# Nanobody replacements against a RelE/ParE family toxin

The target is a type II toxin-antitoxin system RelE/ParE family toxin from Asticcacaulis.

Target sequence: MKVILSPRALSDLMDIAGYIAADNPRRAVSFTDEIEVRCRKLGDMPSAGLLFDEEAGVRRVTHARYNIYYRINTDHVRILRILHGARQVGEDDI

Starting nanobody, numbered sequentially along the chain: EVQLVESGGGVVQPGGSLRLSCVASRIPYNFFLMAWYRQTPGNQRDWLATIIGNGNGFYADSVKGRFTVSRDNAKNTVYLQMNSLRPEDTALYYCRDNLLFYWGQGTLVTVSS

Here is the predicted structure of the unmutated complex.
Amino acid sequence: MKVILSPRALSDLMDIAGYIAADNPRRAVSFTDEIEVRCRKLGDMPSAGLLFDEEAGVRRVTHARYNIYYRINTDHVRILRILHGARQVGEDDI
Amino acid sequence: EVQLVESGGGVVQPGGSLRLSCVASRIPYNFFLMAWYRQTPGNQRDWLATIIGNGNGFYADSVKGRFTVSRDNAKNTVYLQMNSLRPEDTALYYCRDNLLFYWGQGTLVTVSS
């Protein structure tokens, strides 16, 4: 199943990568590689994540202290947000 | 949809040079975190070099001092200049936008005497 980043998820990832790159540019590259691998595994096993918002169909998985929020559509997985795991996240944040 | 196309590969003798190009299909394209990788048969893709938004390049130890990454935003192009090529540099070379999860088809570099 294809995996697609929403504009908000792309902005989230840009912010995270920029934050990491300020101190450790090599880690910024490896982190984004890890996120891609994790997201592609969701394409293979879309139902693996925990339900975060059952009514909206939003699920969540965790990687490296970040939560990846996503929805399963007919022909793709849509990545909605990538947010730090310590952040309190409500349904309106997604 | 953004599409990345690699070119500039070919056959070269040891000690030779090649310049690879990676062209983005949409304009304007903002190269924020772009990387070059290579792959030999039966192995995973190896990271080689990265260029970030301010133009700074970062390199794997295996290519540091021999390879240089650069960009030309007016042409939506990132370059990999490869000098002092060795037979072990023979591989399929890919550019990648690390934020958009896109890989090209790659461009083949063969270094042989």

Every structure and binding outcome here comes from computation, and nothing has been measured.

## Mutant 1: L33M

Problem: Assume L33M is introduced in the binder's CDR1. Is binding predicted to drop?

Solution: No, it is predicted to stay about level. The starting design has no reliable docking position. Methionine, flexible and still hydrophobic, rests against target A17, but this brings no clear gain, so the start remains the running best.

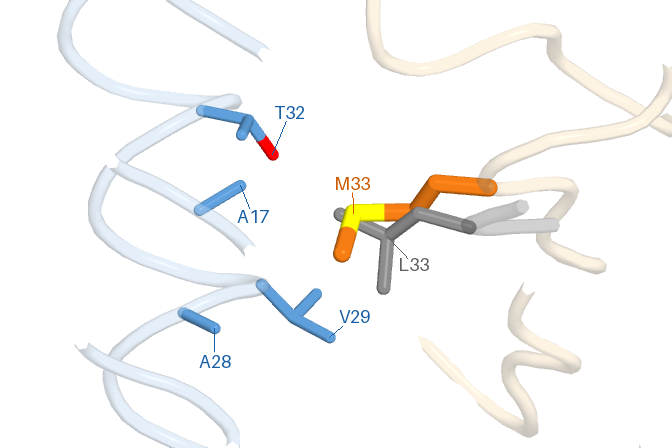
L33M near target A17, A28, V29 and T32, with the old side chain gray, the new one orange and target residues blue. In every panel, a dashed line is a polar contact in that particular model; the text follows the consensus of the predictions, so the two can differ.

## Mutant 2: R96P

Problem: True or false: with R96P in CDR3, the binder is predicted to bind less well than the running best.

Solution: True, predicted binding falls. Proline removes a positive charge and restricts the backbone. Either could matter, but neither design docks convincingly, so contacts cannot settle it.

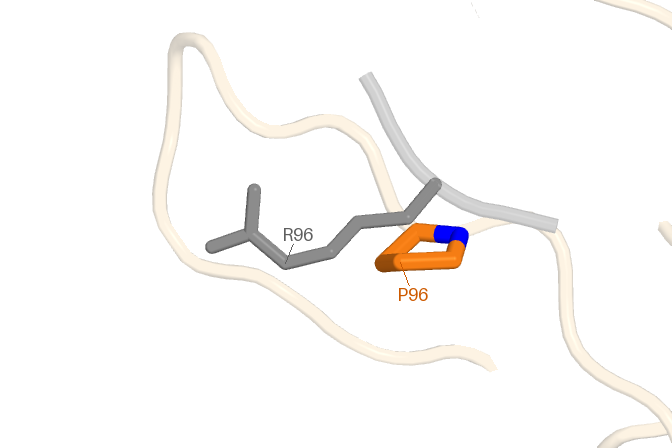
R96P, with the old binder laid onto the new pose and no target residue near enough to draw.

## Mutant 3: F101I

Problem: Does F101I, in CDR3, represent an improvement in predicted binding?

Solution: No, a predicted regression. Isoleucine stays hydrophobic but gives up the broad aromatic ring. The binder's placement remains uncertain, so no particular contact can be blamed.

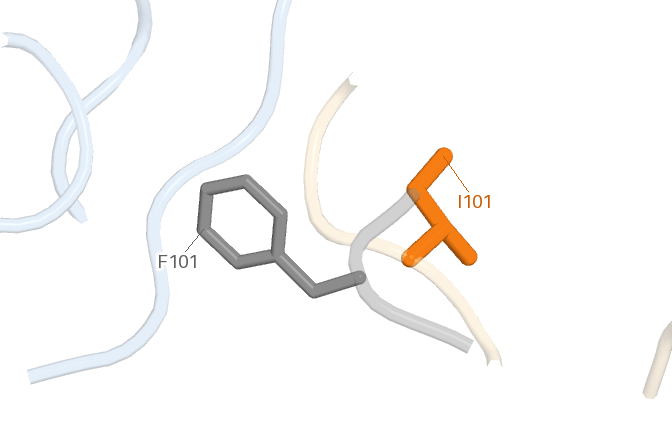
F101I, with the old binder superimposed on the new pose and no target residue within drawing range.

## Mutant 4: N98D

Problem: Were the binder to carry N98D in CDR3, how would it fare relative to the running best?

Solution: It is predicted to fare worse. Aspartate resembles asparagine in shape, but adds negative charge and cannot donate side-chain hydrogen bonds. Without a dependable pose, these are only possible causes.

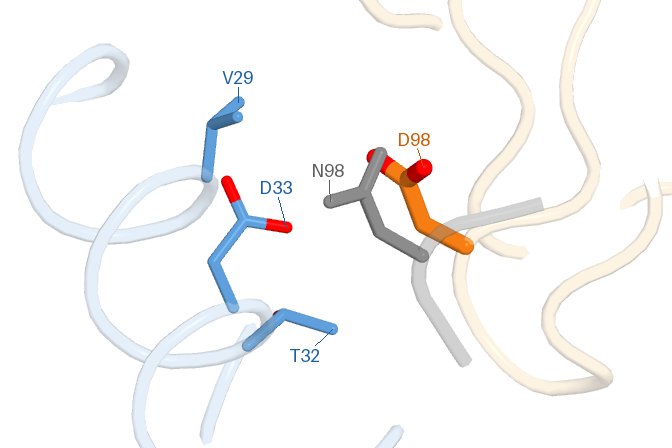
N98D beside target V29, T32 and D33.

## Mutant 5: F58L

Problem: Is F58L, in CDR2, likely to harm predicted binding?

Solution: No, it is predicted to be roughly neutral. Swapping the ring for a smaller hydrophobic group leaves the docking unresolved, and the replacement is not kept.

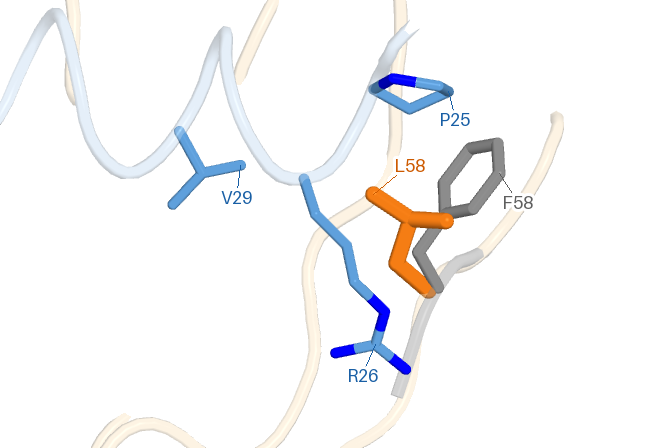
F58L beside target P25, R26 and V29.

## Mutant 6: F101N

Problem: Assume F101N is introduced in CDR3. Is binding predicted to drop?

Solution: Yes, it is predicted to drop. A small polar amide replaces a large nonpolar ring, and no trustworthy interface emerges. Polarity is unlikely to be the whole explanation, since isoleucine also loses ground here.

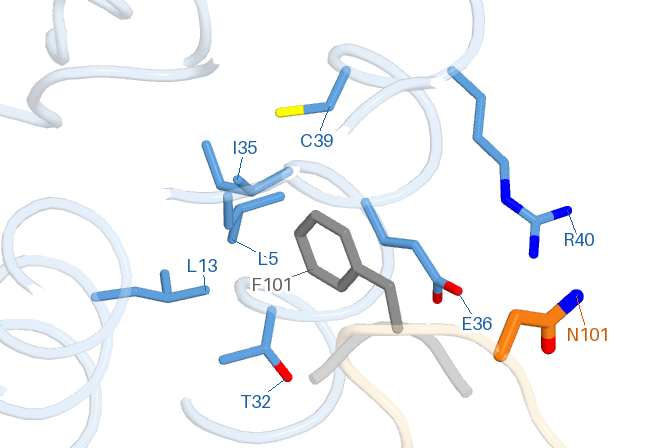
F101N among target L5, L13, T32, I35, E36, C39 and R40.

## Mutant 7: F101Y

Problem: True or false: with F101Y in CDR3, the binder is expected to bind less well than the running best.

Solution: True, it is expected to bind less well. Tyrosine keeps the ring and adds only a hydroxyl, so aromatic character alone seems insufficient. The pose is again too uncertain to show why.

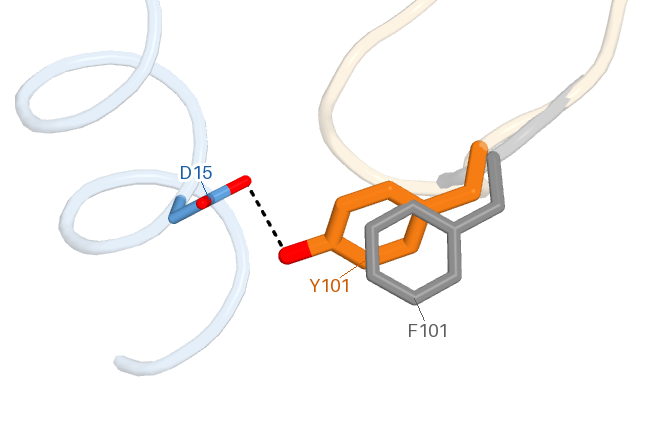
F101Y near target D15, with the old binder laid onto the new pose.

## Mutant 8: F101T

Problem: Does F101T, in CDR3, improve predicted binding?

Solution: No, the prediction worsens. Threonine is short and partly polar, and the binder still finds no settled placement. Taken together, the replacements at 101 suggest a preference for a large, wholly nonpolar ring.

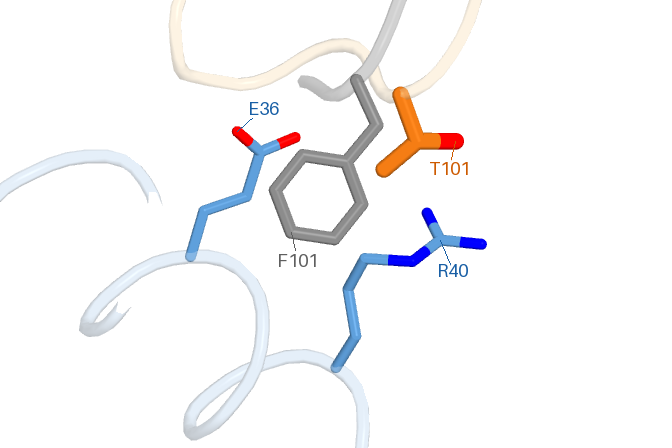
F101T near target E36 and R40, with the old binder overlaid on the new pose.

## Mutant 9: L99V

Problem: Were the binder to carry L99V in CDR3, how would it compare with the running best?

Solution: It is predicted to be about on par. The shorter valine makes a hydrophobic contact with target M14, where the start offers no reliable pose for comparison. The starting design is still the running best.

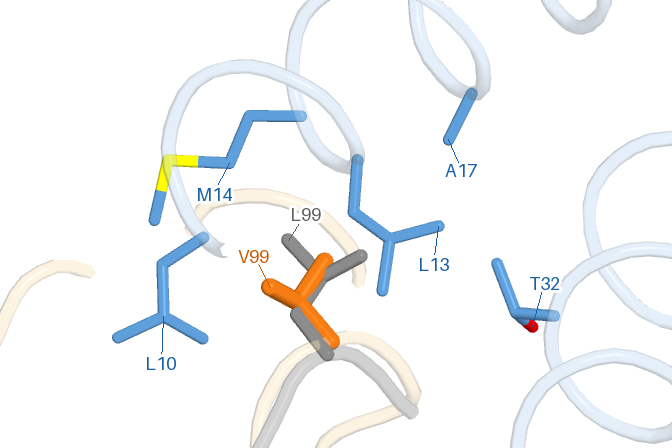
L99V among target L10, L13, M14, A17 and T32.

## Mutant 10: T50A

Problem: Is T50A, in CDR2, likely to harm predicted binding?

Solution: No, it is predicted to help greatly. The binder now has a credible pose, in which A50 only grazes target V29. So light a contact hardly explains so large a gain. Possibly threonine's extra bulk or hydroxyl hinders a close approach to this nonpolar helix surface. The T50A mutant becomes the running best.

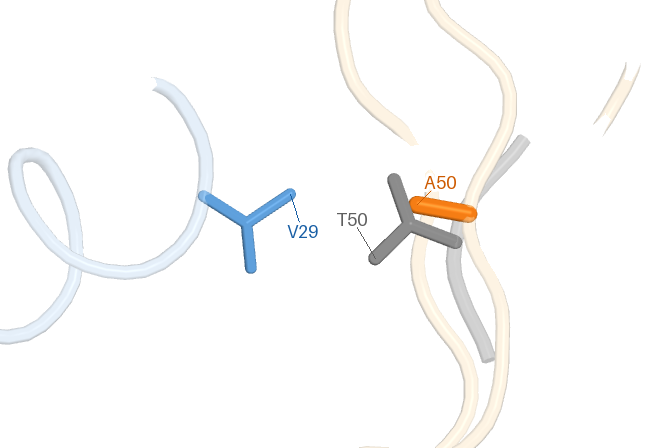
T50A beside target V29.

## Mutant 11: I52F

Problem: Assume I52F is added in CDR2. Is binding predicted to drop?

Solution: Yes, a drop is predicted. Binder I52 sits against target A21 and P25, whereas phenylalanine keeps A21 and trades P25 for A28. Binder L100 gains target L10, but binder F32 loses target G18, and binder F58 loses target R26 and V29. The larger ring may push the neighboring contacts out of register. I52 stays.

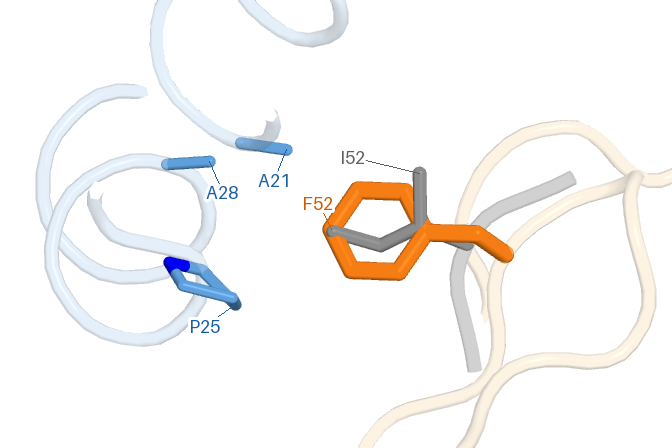
I52F beside target A21, P25 and A28.

## Mutant 12: F58V

Problem: True or false: with F58V in CDR2, the binder is predicted to bind less well than the running best.

Solution: False; it is predicted to bind better. Binder F58 lies against target P25, R26 and V29. Valine keeps P25 and R26 and releases V29, while binder L100 gains target L10.

A compact side chain may let the binder settle more comfortably, although leucine here makes little difference in the starting design. The L10 contact also appears with I52F, so it is no guarantee of improvement. F58V joins T50A in the running best.

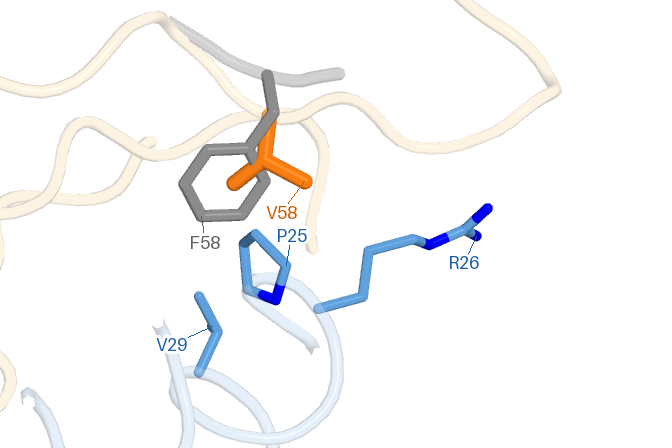
F58V beside target P25, R26 and V29.

## Mutant 13: N98P

Problem: Does N98P, in CDR3, represent an improvement in predicted binding?

Solution: No, it is a large predicted regression. Binder N98 hydrogen-bonds to target T32 and D33, and with proline the docking becomes unreliable. Proline cannot donate hydrogen bonds and may distort the loop. The earlier N98D result also fits a need for a neutral donor beside the target's acidic D33.

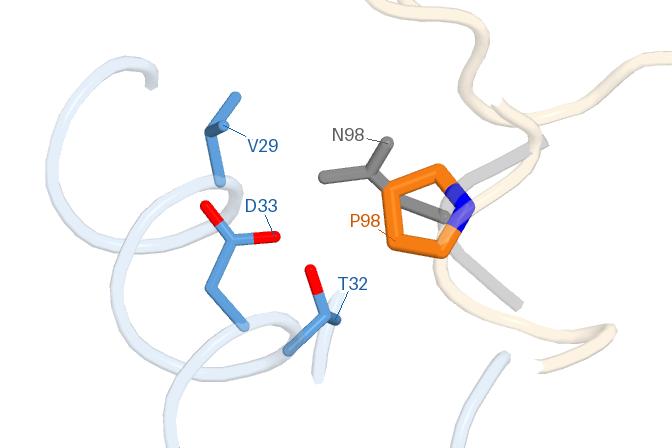
N98P beside target V29, T32 and D33.

## Mutant 14: L33D

Problem: Were the binder to carry L33D in CDR1, how would it fare against the running best?

Solution: It is predicted to fare much worse. Binder L33 makes hydrophobic contact with target V29, and aspartate leaves no convincing pose. Burying a charge against this nonpolar patch is probably costly.

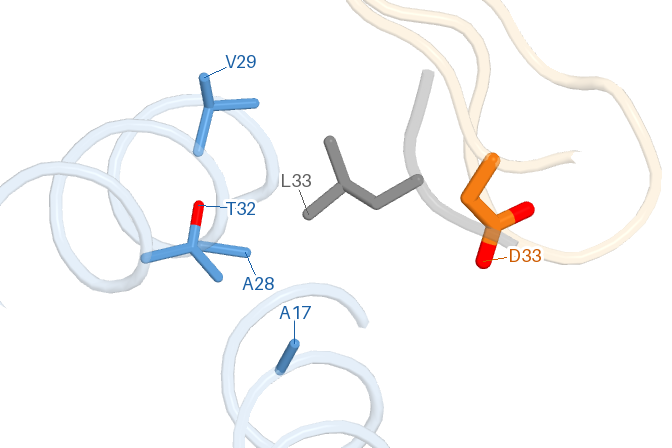
L33D near target A17, A28, V29 and T32, with the mutant laid onto the earlier design's pose.

## Mutant 15: L33N

Problem: Is L33N, in CDR1, likely to harm predicted binding?

Solution: Yes, it is predicted to be very harmful. The leucine contact with target V29 again gives way to uncertain docking. Asparagine is neutral, so charge alone seems not to be the problem. With methionine tolerated in the starting design, the position appears to need hydrophobic character.

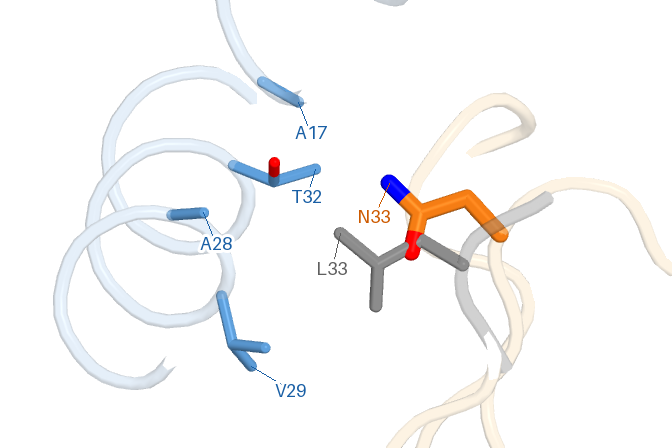
L33N near target A17, A28, V29 and T32.

## Mutant 16: L99I

Problem: Assume L99I is introduced in CDR3. Is binding predicted to drop?

Solution: No, it is predicted to rise. Both leucine and isoleucine nestle against target L13 and M14. Meanwhile, binder F101 loses its contact with target C39 and a backbone hydrogen bond to target R40, so the contacts do not explain the gain. Isoleucine's shape may simply fit better. L99I is carried forward.

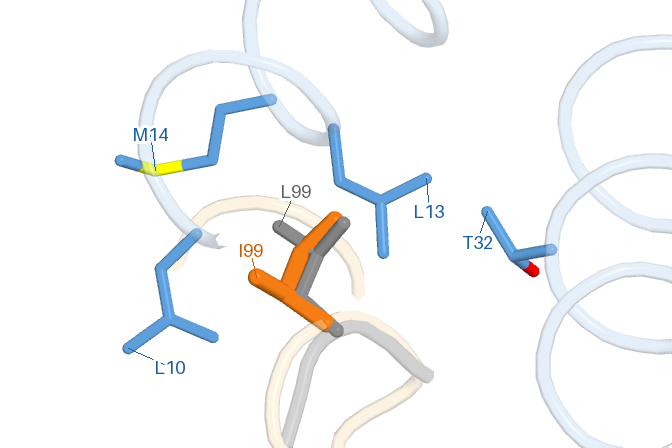
L99I among target L10, L13, M14 and T32.

## The resulting design

The overall best carries T50A, F58V and L99I. It has a confidently modelled interface and is predicted to bind far better than the start.

Final sequence: EVQLVESGGGVVQPGGSLRLSCVASRIPYNFFLMAWYRQTPGNQRDWLAAIIGNGNGVYADSVKGRFTVSRDNAKNTVYLQMNSLRPEDTALYYCRDNILFYWGQGTLVTVSS

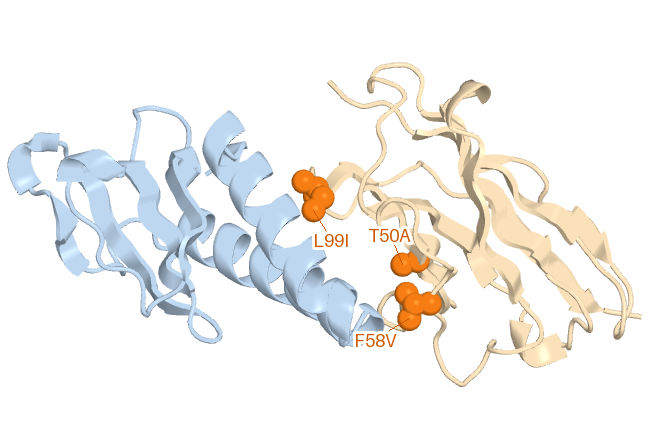
The whole final complex, with the target pale blue, the binder pale orange and the side chains that differ from the start as orange spheres.

## What this target wants from a binder

The predictions favor hydrophobic cover for a mostly helical surface. In the binder's CDR3, I99 meets target L13 and M14, L100 meets target L10, and F101 meets target L13, I35, E36 and the strand residue L5. Phenylalanine outperforms every alternative tried at 101, though only the poorly docked starting design was used for those comparisons. In CDR1, binder F32 covers target M14, and binder L33 supplies a nonpolar partner for target V29.

In CDR2, the predictions favor modest, nonpolar side chains: alanine at 50 against target V29, isoleucine at 52 against target A21 and P25, and valine at 58 against target P25 and R26. The binder's framework W47 also lies against target R26 and V29.

The modelled polar contacts call for complementary partners. Binder R96 forms salt bridges with target D33 and E36, and binder N98 hydrogen-bonds to target T32 and D33. From the framework, binder Y37 hydrogen-bonds to target D33, and binder D61 pairs with target R26. Binder positions 32, 37, 47, 61 and 100 are never varied, so their roles rest on the model alone.

On the binder, the predictions argue against polar or acidic residues at 33, threonine at 50, phenylalanine at 52 or 58, proline at 96 or 98, aspartate at 98, and giving up F101.